# Reading an antibody interface on a DUF7344 protein, swap by swap

Our target is a DUF7344 domain-containing protein from Haladaptatus, or possibly one domain of it. The site is mostly helical, mixing charged side chains with a run of histidines and some exposed hydrophobic surface.

Here is the target: MVGEAMTNSETPTETGISTAAPSTRDLSNVFDALQRPERRTVLSFLHECDADTIELDELGAHVSSRLTGTDETLVRSMLHHHHLPKLADYGFIDYDRTTLVIRPCADVDELLPLFVE

And here is our starting antibody Fv: VH: QVQLVESGGGVVRPGRSLRLSCAASGFTFSSDDMNWVRQAPGKGLEWVAYISSAGYRKYYRDSVKGRFTISRDDSKNTLYLQMNSLRTEDTAVYYCAREPEILDPGYASVIAMDVWGLGTTVTVSS VL: DIVMTQSPLSLSVTPGEPASISCRSSQSLTFAPGVHFLDWYLQKPGHSPQLLIYLNTYRFSGVPDRFSGSGSGTEYTLKISRVEAEDVGVYYCMQTYEIPYTFGQGTKLEIK

Computed backbone of the complex, before any changes:
């Protein structure tokens, strides 16, 4: 099932390990999230906007404006199908695939000094 | 060289279990989503299971839900498929396939399986 | 689940002639104008599948330009402008619009 907002994704609790959605992120997950300029741009924009929610179209326009040679429509599709789900897996955002709305998760700001230095 | 090598297939009776492994080399395994795809003898391709790069999102085709478990161990660069309660209709060649973060230079990430293993054969017969 | 239906299921082509393979989906695979979540794979005899085309129209690295994809919505076509002996195998479309990913039945291409 894809497109559910703020489920905090079904944790891998089927293993018997109660790993709730992270209030503290593994550094490996942070590094992986930061590997792509698309994801770095998303996180920076969410930090700058300080908004409760942002729509995919607005986010897509911003990301494409920062990335040269990239078609905005393609950027929006790849955010929808790949980058936003990946950021949600790591607990940076909640992404509602039905309404196309992004909500930054709590404590994303404590990781952002890795960007703004 | 980017490579995926499956192992763990074999001949088993219905109701038994097998664990398939897929050893990855030549790329950053932890960055990519992974899939299992199977092909029954003389038949087409059938997607079986998916696991996200972080390991939290796991999806299965309906016919294997509750019986199969996909997992990954990034410290060993290995993907697994635990297959329990095997049935004759699970007889197939099982491929692991990479769903890479970067498919082609100059393109954003897309959903496609660019590297496939050689496959490992599972035969379930009484 | 999105059902993918290929036609024809088998075709025999004289070398140098064109070939065309259709793929129909039970739901639209179009996310936006020009963005269609459909891939094409080739499985040569005795080999694992290999990616040919992603997002309907983009050729994967190393794929000859005689291969092209087209279509939108629920109808997609793979064309080979001039079939060569190395093109023999089974062609599959696969939708990536939603989980579970689903393949067409395959189209076997042979040389006459």
């Amino acid at each position: 099932m894809v497109g559910e907002a703020m489920t905090n994704s079904e944790t891998p609790t089927e293993t018997g390990i109660s790993t709730a959605a992270p209030s503290t992120r593994d550094l490996s997950n942070v590094f992986d999230a930061l590997q792509r300029p698309e994801r770095r741009t998303v996180l920076s924009f969410l930090h700058e906007c300080d908004a409760d929610t942002i729509e995919l179209d607005e986010l897509g326009a911003h990301v494409s404006s920062r990335l040269t040679g990239t078609d905005e429509t393609l950027v929006r599709s790849m955010l929808h199908h790949h980058h936003l789900p990946k950021l949600a897996d790591y607990g940076f955002i909640d992404y509602d695939r039905t309404t196309l709305v992004i909500r930054p998760c709590a404590d994303v700001d404590e990781l952002l000094p890795l960007f703004v230095e | 060289q980017v490579q995926l090598v499956e192992s763990g297939g074999g001949v088993v009776r219905p109701g038994r279990s097998l664990r398939l492994s897929c050893a990855a080399s030549g790329f950053t395994f932890s960055s990519d989503d992974m899939n299992w795809v199977r092909q029954a003898p003389g038949k087409g391709l059938e997607w079986v299971a998916y696991i996200s790069s972080a390991g939290y999102r796991k999806y299965y085709r309906d016919s294997v839900k509750g019986r199969f478990t996909i997992s990954r161990d990034d410290s060993k660069n290995t993907l697994y498929l635990q297959m329990n309660s095997l049935r004759t209709e699970d007889t197939a060649v099982y491929y692991c396939a990479r769903e890479p973060e970067i498919l082609d230079p100059g393109y954003a990430s897309v959903i496609a399986m660019d590297v496939w293993g050689l496959g490992t054969t599972v035969t379930v017969s009484s | 689940d999105i059902v993918m239906t290929q036609s024809p299921l088998s075709l025999s082509v004289t070398p140098g002639e064109p070939a065309s393979i259709s793929c129909r989906s039970s739901q639209s695979l179009t996310f936006a104008p020009g963005v269609h979540f459909l891939d094409w794979y080739l499985q040569k005899p005795g080999h694992s599948p290999q990616l040919l085309i992603y997002l309907n129209t983009y050729r994967f690295s190393g794929v000859p330009d005689r291969f092209s994809g087209s279509g939108s919505g629920t109808e997609y076509t793979l064309k080979i402008s001039r079939v060569e002996a190395e093109d023999v195998g089974v062609y599959y479309c696969m939708q990536t619009y939603e989980i579970p990913y689903t393949f067409g039945q395959g189209t076997k291409l042979e040389i006459k």

Every complex we discuss is modeled, and every binding outcome is predicted rather than measured. Numbering runs sequentially along each chain. Binder residues are always marked heavy or light, and all others belong to the target.

At the outset, heavy CDR2 sits against Asp89 and Tyr90, heavy Glu101 forms salt bridges with Arg39 and Lys86, and light CDR1 lies along the helix from Thr73 to His81. Each candidate is compared with the best design so far, the parent sequence.

## 1. Heavy S53R, Y56W and R57T

The predicted change in binding for heavy S53R, Y56W and R57T is a decrease. In the parent sequence, heavy Ser53 hydrogen-bonds to Lys86, heavy Tyr56 rests on Asp89, and heavy Arg57 pairs with that aspartate's charge. Threonine cannot supply that salt bridge, but without a reliable pose we cannot assign blame.

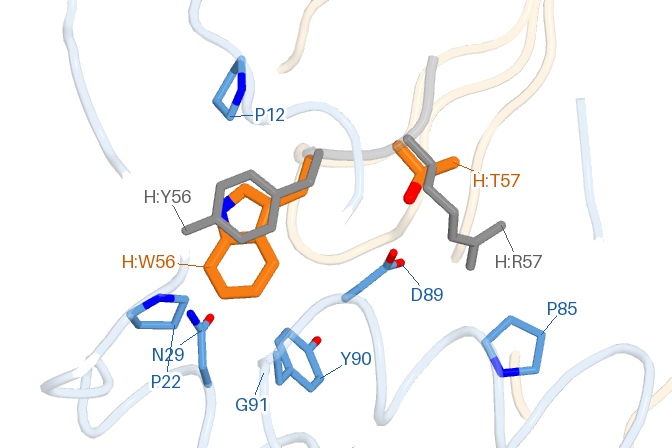
Heavy Y56W and R57T are overlaid on the parent pose, with old side chains gray, new ones orange, and target residues, including Pro85, Asp89 and Tyr90, blue. Each close-up shows one of several predicted models, with close polar atoms joined by dashes; the description keeps to bonds found in a majority of the models.

## 2. Light T96E

Here is the call for light T96E: predicted binding is up. This CDR3 position only grazes His81, before and after. A carboxylate may suit the histidine-rich surroundings, and the pose shifts, but the contacts do not explain the gain. We carry the swap forward.

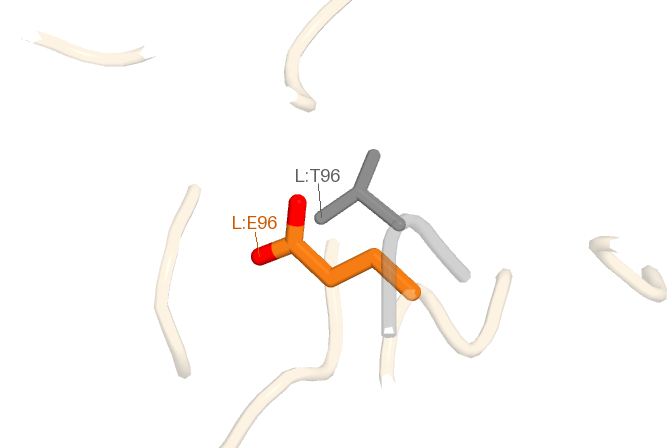
Light T96E appears with no target residue close enough to draw.

## 3. Heavy Y56N

Consider heavy Y56N, which is expected to leave binding about where it is. Asparagine stays against Asp89 and adds a hydrogen bond to it. As the pose moves, heavy Ile111 gains His82, while heavy Arg57 loses Pro85 and heavy Ala108 loses Met78. These changes may cancel, and the parent sequence stays.

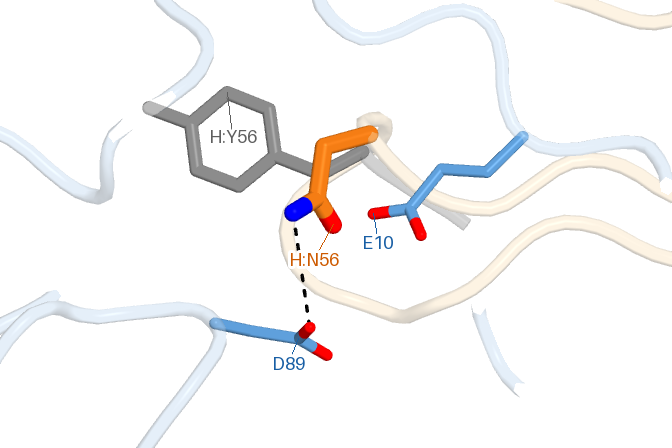
Heavy Y56N is shown near target Glu10 and Asp89, with the old binder overlaid on the new pose.

## 4. Heavy S31R and Y56N, light E96P

In summary, heavy S31R and Y56N with light E96P make a predicted setback. Heavy Arg31, in CDR1, adds a salt bridge to Asp32 and a hydrogen bond to Gln35, but the pose shifts and heavy Glu101 loses its packing against Arg36 and His82. Proline also displaces the favorable light Glu96, a plausible cause that is not isolated here.

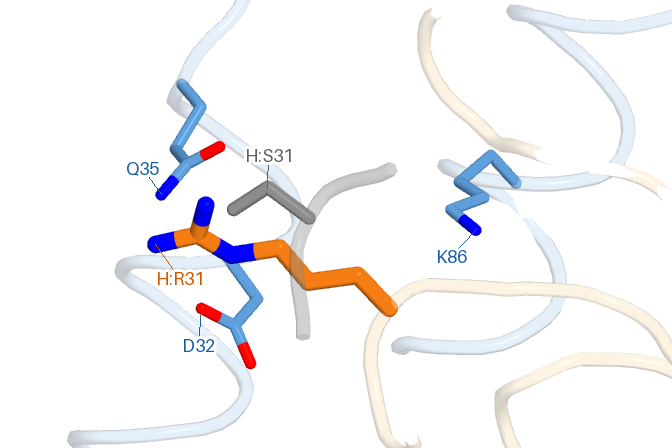
Heavy S31R is shown with target Asp32, Gln35 and Lys86.

## 5. Heavy S109D, light V35W

For heavy S109D with light V35W, the computed change in binding is a large decrease. Beforehand, heavy Ser109 in CDR3 skims Met78, and light Val35 in CDR1 rests on Thr73. The candidate has no dependable pose, so a misplaced charge or an oversized ring can only be guesses.

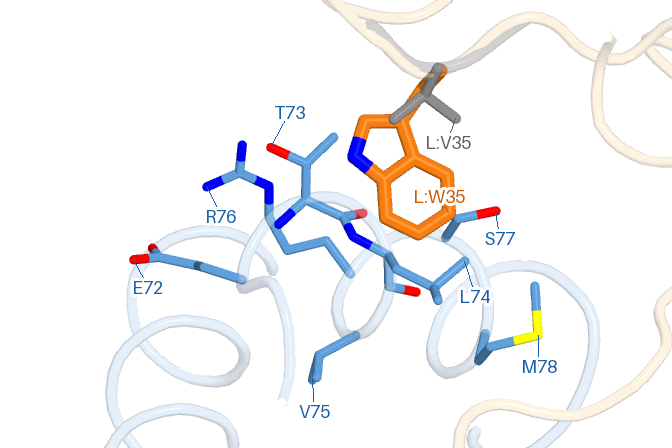
Light V35W is overlaid on the parent pose beside target Glu72 through Met78.

## 6. Heavy S52N, light E96T

The call for heavy S52N with light E96T is that modeled binding is down. The outgoing residues only brush Asp89 and His81, respectively, and their replacements cannot be placed confidently. Undoing the earlier gain from light Glu96 probably contributes.

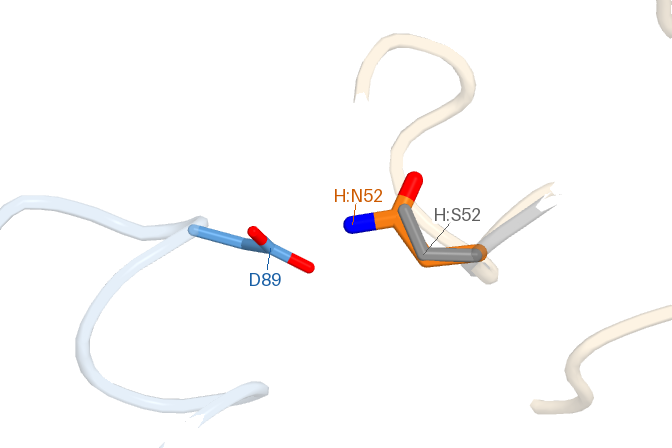
Heavy S52N is overlaid on the parent pose beside target Asp89.

## 7. Heavy Y56A

Now take heavy Y56A, which leaves predicted binding roughly unchanged. Even alanine reaches Asp89, although the pose shifts and light Phe37 loses Ser77. With asparagine also tolerated, the aromatic ring looks dispensable. We keep the parent sequence.

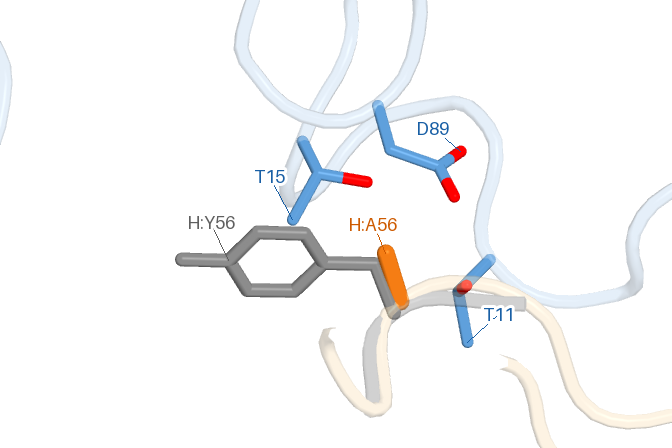
Heavy Y56A is shown near target Thr11, Thr15 and Asp89, with the old binder overlaid on the new pose.

## 8. Heavy Y56N, Y107G and S109T

Our summary for heavy Y56N, Y107G and S109T is a large predicted improvement. Where serine hardly reaches Met78, heavy Thr109 hydrogen-bonds to Arg36 and Glu38 and nestles against His83. Heavy Gly107 gives up the tyrosine's contact with Leu74, which heavy Ala108 and Val110 take over in a shifted pose. Heavy Asn56 bonds to Asp89 and heavy Ser53 to Tyr90, while some packing elsewhere is lost.

Glycine may let CDR3 resettle, and threonine offers a hydroxyl plus a methyl for packing. Heavy Y56N alone is neutral, which points toward the CDR3 pair without separating them. All three swaps go forward.

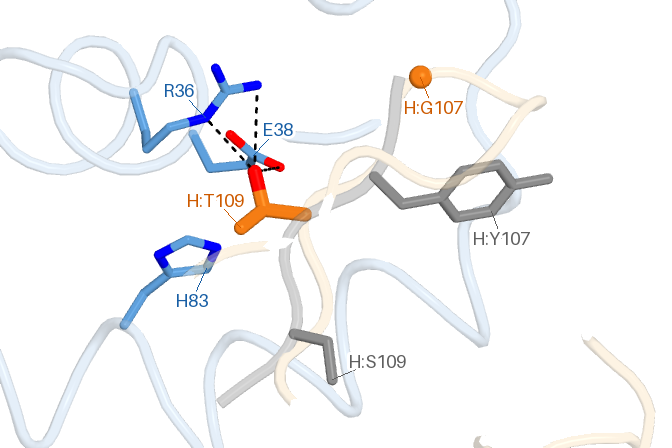
Heavy S109T and Y107G are shown near target Arg36, Glu38 and His83, with the old binder overlaid on the new pose.

## 9. Light A32L and I99H

The expected change in binding for light A32L and I99H is an increase. In CDR1, alanine scarcely reaches the helix, whereas the longer light Leu32 lies against Thr73 and Arg76. Light Phe31 also gains Leu56, and light Glu96 a backbone hydrogen bond to His81. Light position 99 makes no lasting contact either way, so leucine is the likelier, though unproven, contributor. Both swaps join the parent sequence.

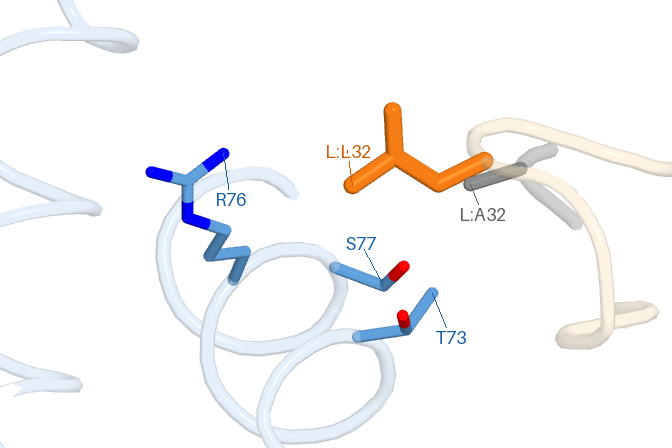
Light A32L is shown with target Thr73, Arg76 and Ser77.

## 10. Heavy R57W and T109S, light L32I

Here is the call for heavy R57W and T109S with light L32I: predicted binding is sharply down. No trustworthy pose emerges. Tryptophan cannot replace the salt bridge to Asp89, and serine lacks the methyl of the threonine that meets His83. Either loss could matter.

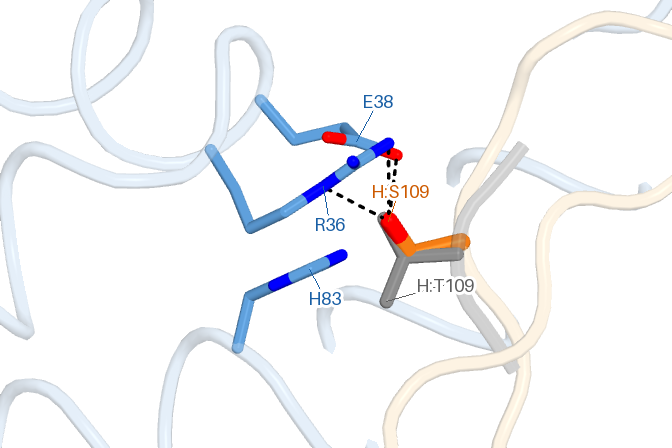
Heavy T109S is shown with target Arg36, Glu38 and His83.

## 11. Heavy S31R

Consider heavy S31R by itself, which leaves modeled binding much the same. Arginine adds packing against Asp32 and Gln35 and, like serine, bonds to Lys86 through its backbone. The extra contact apparently buys little, and the swap is not kept.

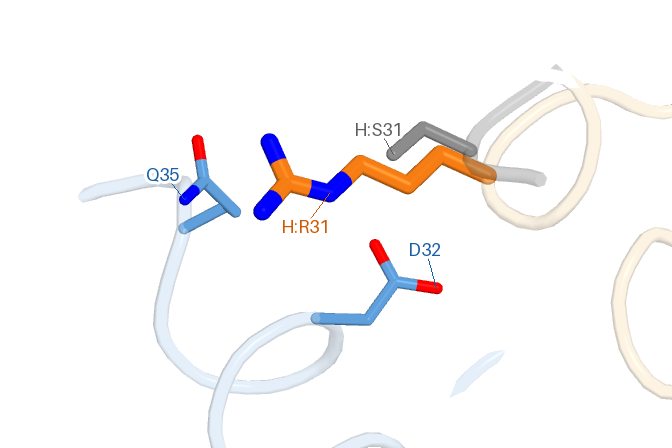
Heavy S31R is shown with target Asp32 and Gln35.

## 12. Heavy S31G and A54V

In short, heavy S31G with A54V is predicted to be neutral. Glycine loses the bond to Lys86, while valine covers Asp89 and Tyr90 as alanine does. Heavy Ser53 loses its bond to Tyr90, and heavy Asn56 changes how it bonds to Asp89. This region seems accommodating, and the parent sequence stands.

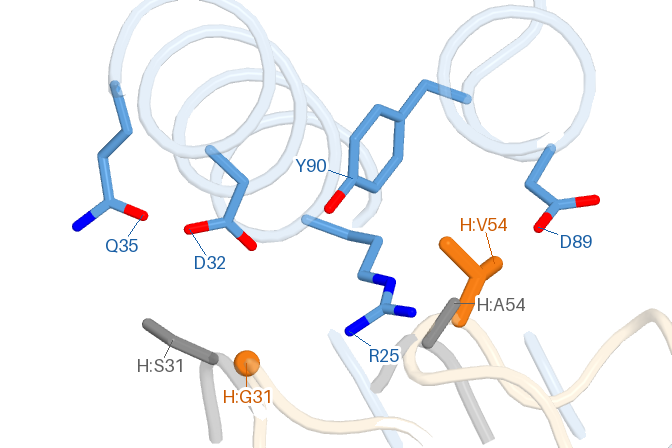
Heavy A54V and S31G are shown with target residues including Asp32, Gln35, Asp89 and Tyr90.

## 13. Heavy S31E

For heavy S31E, the computed change in binding is essentially none. Glutamate keeps the backbone bond to Lys86 and adds a hydrogen bond to Gln35, but brings like charge near Asp32. Since either charge is tolerated, this side chain probably matters little. We stay with serine.

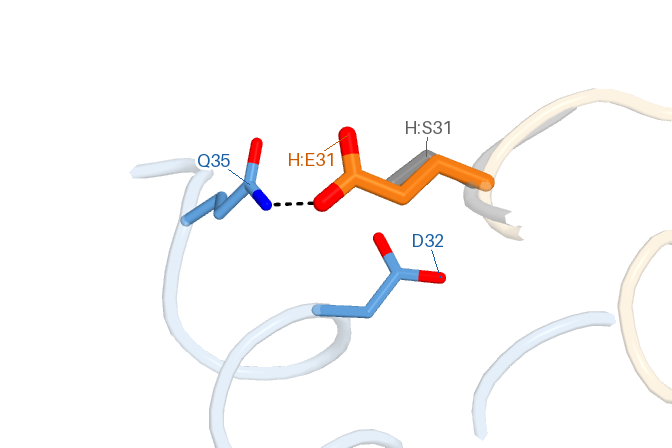
Heavy S31E is shown with target Asp32 and Gln35.

## 14. Heavy R57Y, light F37P

The call for heavy R57Y with light F37P is that expected binding is far down. Tyrosine still touches Asp89 but forfeits the salt bridge. In light CDR1, proline abandons the phenyl ring's packing against Met78 and His81. The pose shifts, and heavy Ile111 and light Glu96 also lose contacts with His81. Either swap could be costly.

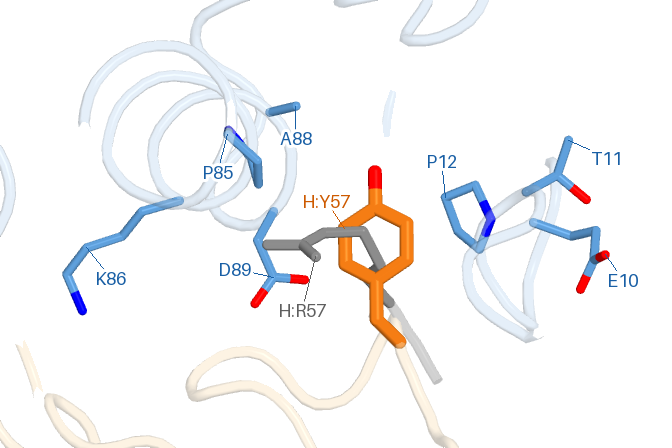
Heavy R57Y is shown with target residues including Pro85, Lys86 and Asp89.

## 15. Heavy S53E and E101R, light Y97I

Now take heavy S53E and E101R with light Y97I, which are predicted to worsen binding greatly. In the parent sequence, heavy Glu101 pairs with Arg39 and bonds to His82, heavy Ser53 bonds to Lys86 and Tyr90, and light Tyr97 is peripheral. Arginine facing Arg36 and Arg39 would plausibly be repelled, but the new pose is too uncertain to confirm that.

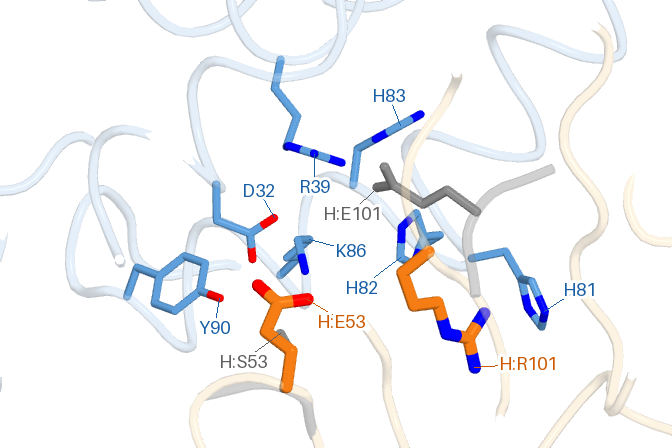
Heavy E101R and S53E are overlaid on the parent pose near target residues including Arg39, His82, Lys86 and Tyr90.

## 16. Heavy L103F, light F37S

Our summary for heavy L103F with light F37S is a large predicted setback. In a shifted pose, heavy Phe103 in CDR3 loses leucine's contact with Arg36. Light Ser37 hydrogen-bonds to His81 but no longer packs against it or Met78. Both candidates lacking light Phe37 fare badly, suggesting that the ring matters, although neither tests it alone.

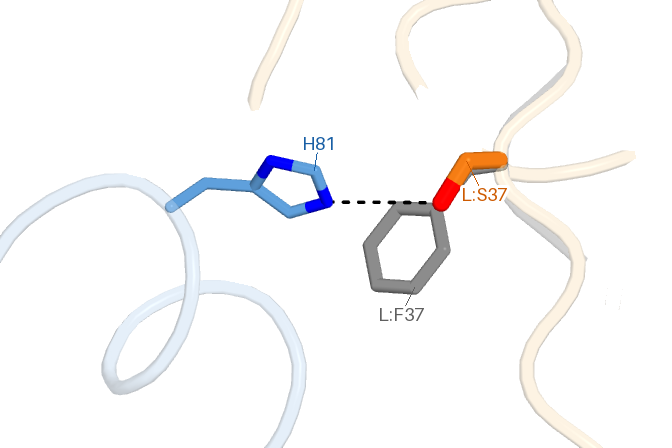
Light F37S is shown beside target His81, with the old binder overlaid on the new pose.

## 17. Light L32I

The predicted change in binding for light L32I is negligible. Isoleucine covers Thr73 and Arg76 as leucine does, so the branching seems unimportant. That points to the heavy swaps as the likelier trouble in candidate 10. The parent sequence is retained.

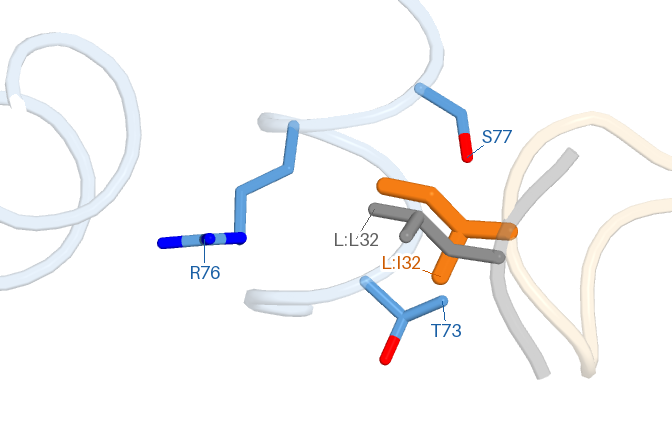
Light L32I is shown with target Thr73, Arg76 and Ser77.

## What the predictions favor

The best design overall is candidate 9, with far better predicted binding than the start and a confidently modeled interface. It carries heavy Y56N, Y107G and S109T, and light A32L, T96E and I99H.

Here is its sequence: VH: QVQLVESGGGVVRPGRSLRLSCAASGFTFSSDDMNWVRQAPGKGLEWVAYISSAGNRKYYRDSVKGRFTISRDDSKNTLYLQMNSLRTEDTAVYYCAREPEILDPGGATVIAMDVWGLGTTVTVSS VL: DIVMTQSPLSLSVTPGEPASISCRSSQSLTFLPGVHFLDWYLQKPGHSPQLLIYLNTYRFSGVPDRFSGSGSGTEYTLKISRVEAEDVGVYYCMQEYEHPYTFGQGTKLEIK

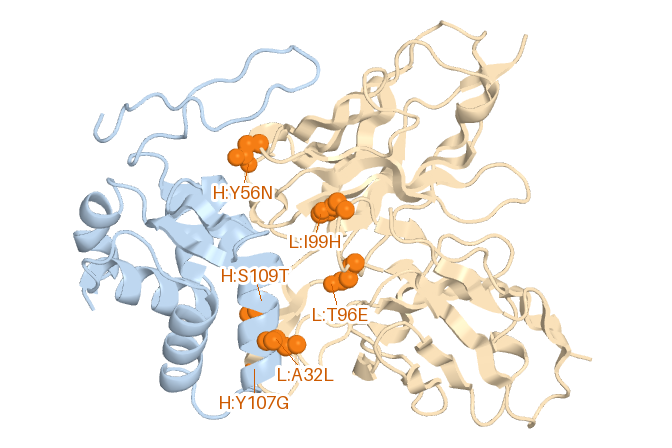
The whole final complex shows the target in pale blue and the binder in pale orange, with side chains that differ from the start as orange spheres.

So what does this target want? On the heavy chain, the predictions favor complementary charges, with heavy Glu101 facing Arg39 and heavy Arg57 facing Asp89. They favor compact hydroxyl side chains too: heavy Ser53 at Lys86 and Tyr90, and heavy Thr109, accompanied by heavy Gly107, at Arg36 and Glu38.

Along the helix, they favor hydrophobic cover from heavy Val110 and Ile111, light Phe31, Val35 and Phe37, and leucine or isoleucine at light position 32. Near His81 they prefer light Glu96, the only gain isolated by a single swap. Heavy positions 31 and 56 look permissive.

The predictions argue against removing the salt bridges, stripping the ring from light position 37, or introducing bulk at light position 35 or charge at heavy positions 53 and 109. Each of those warnings comes from combined swaps, so treat them as likely risks.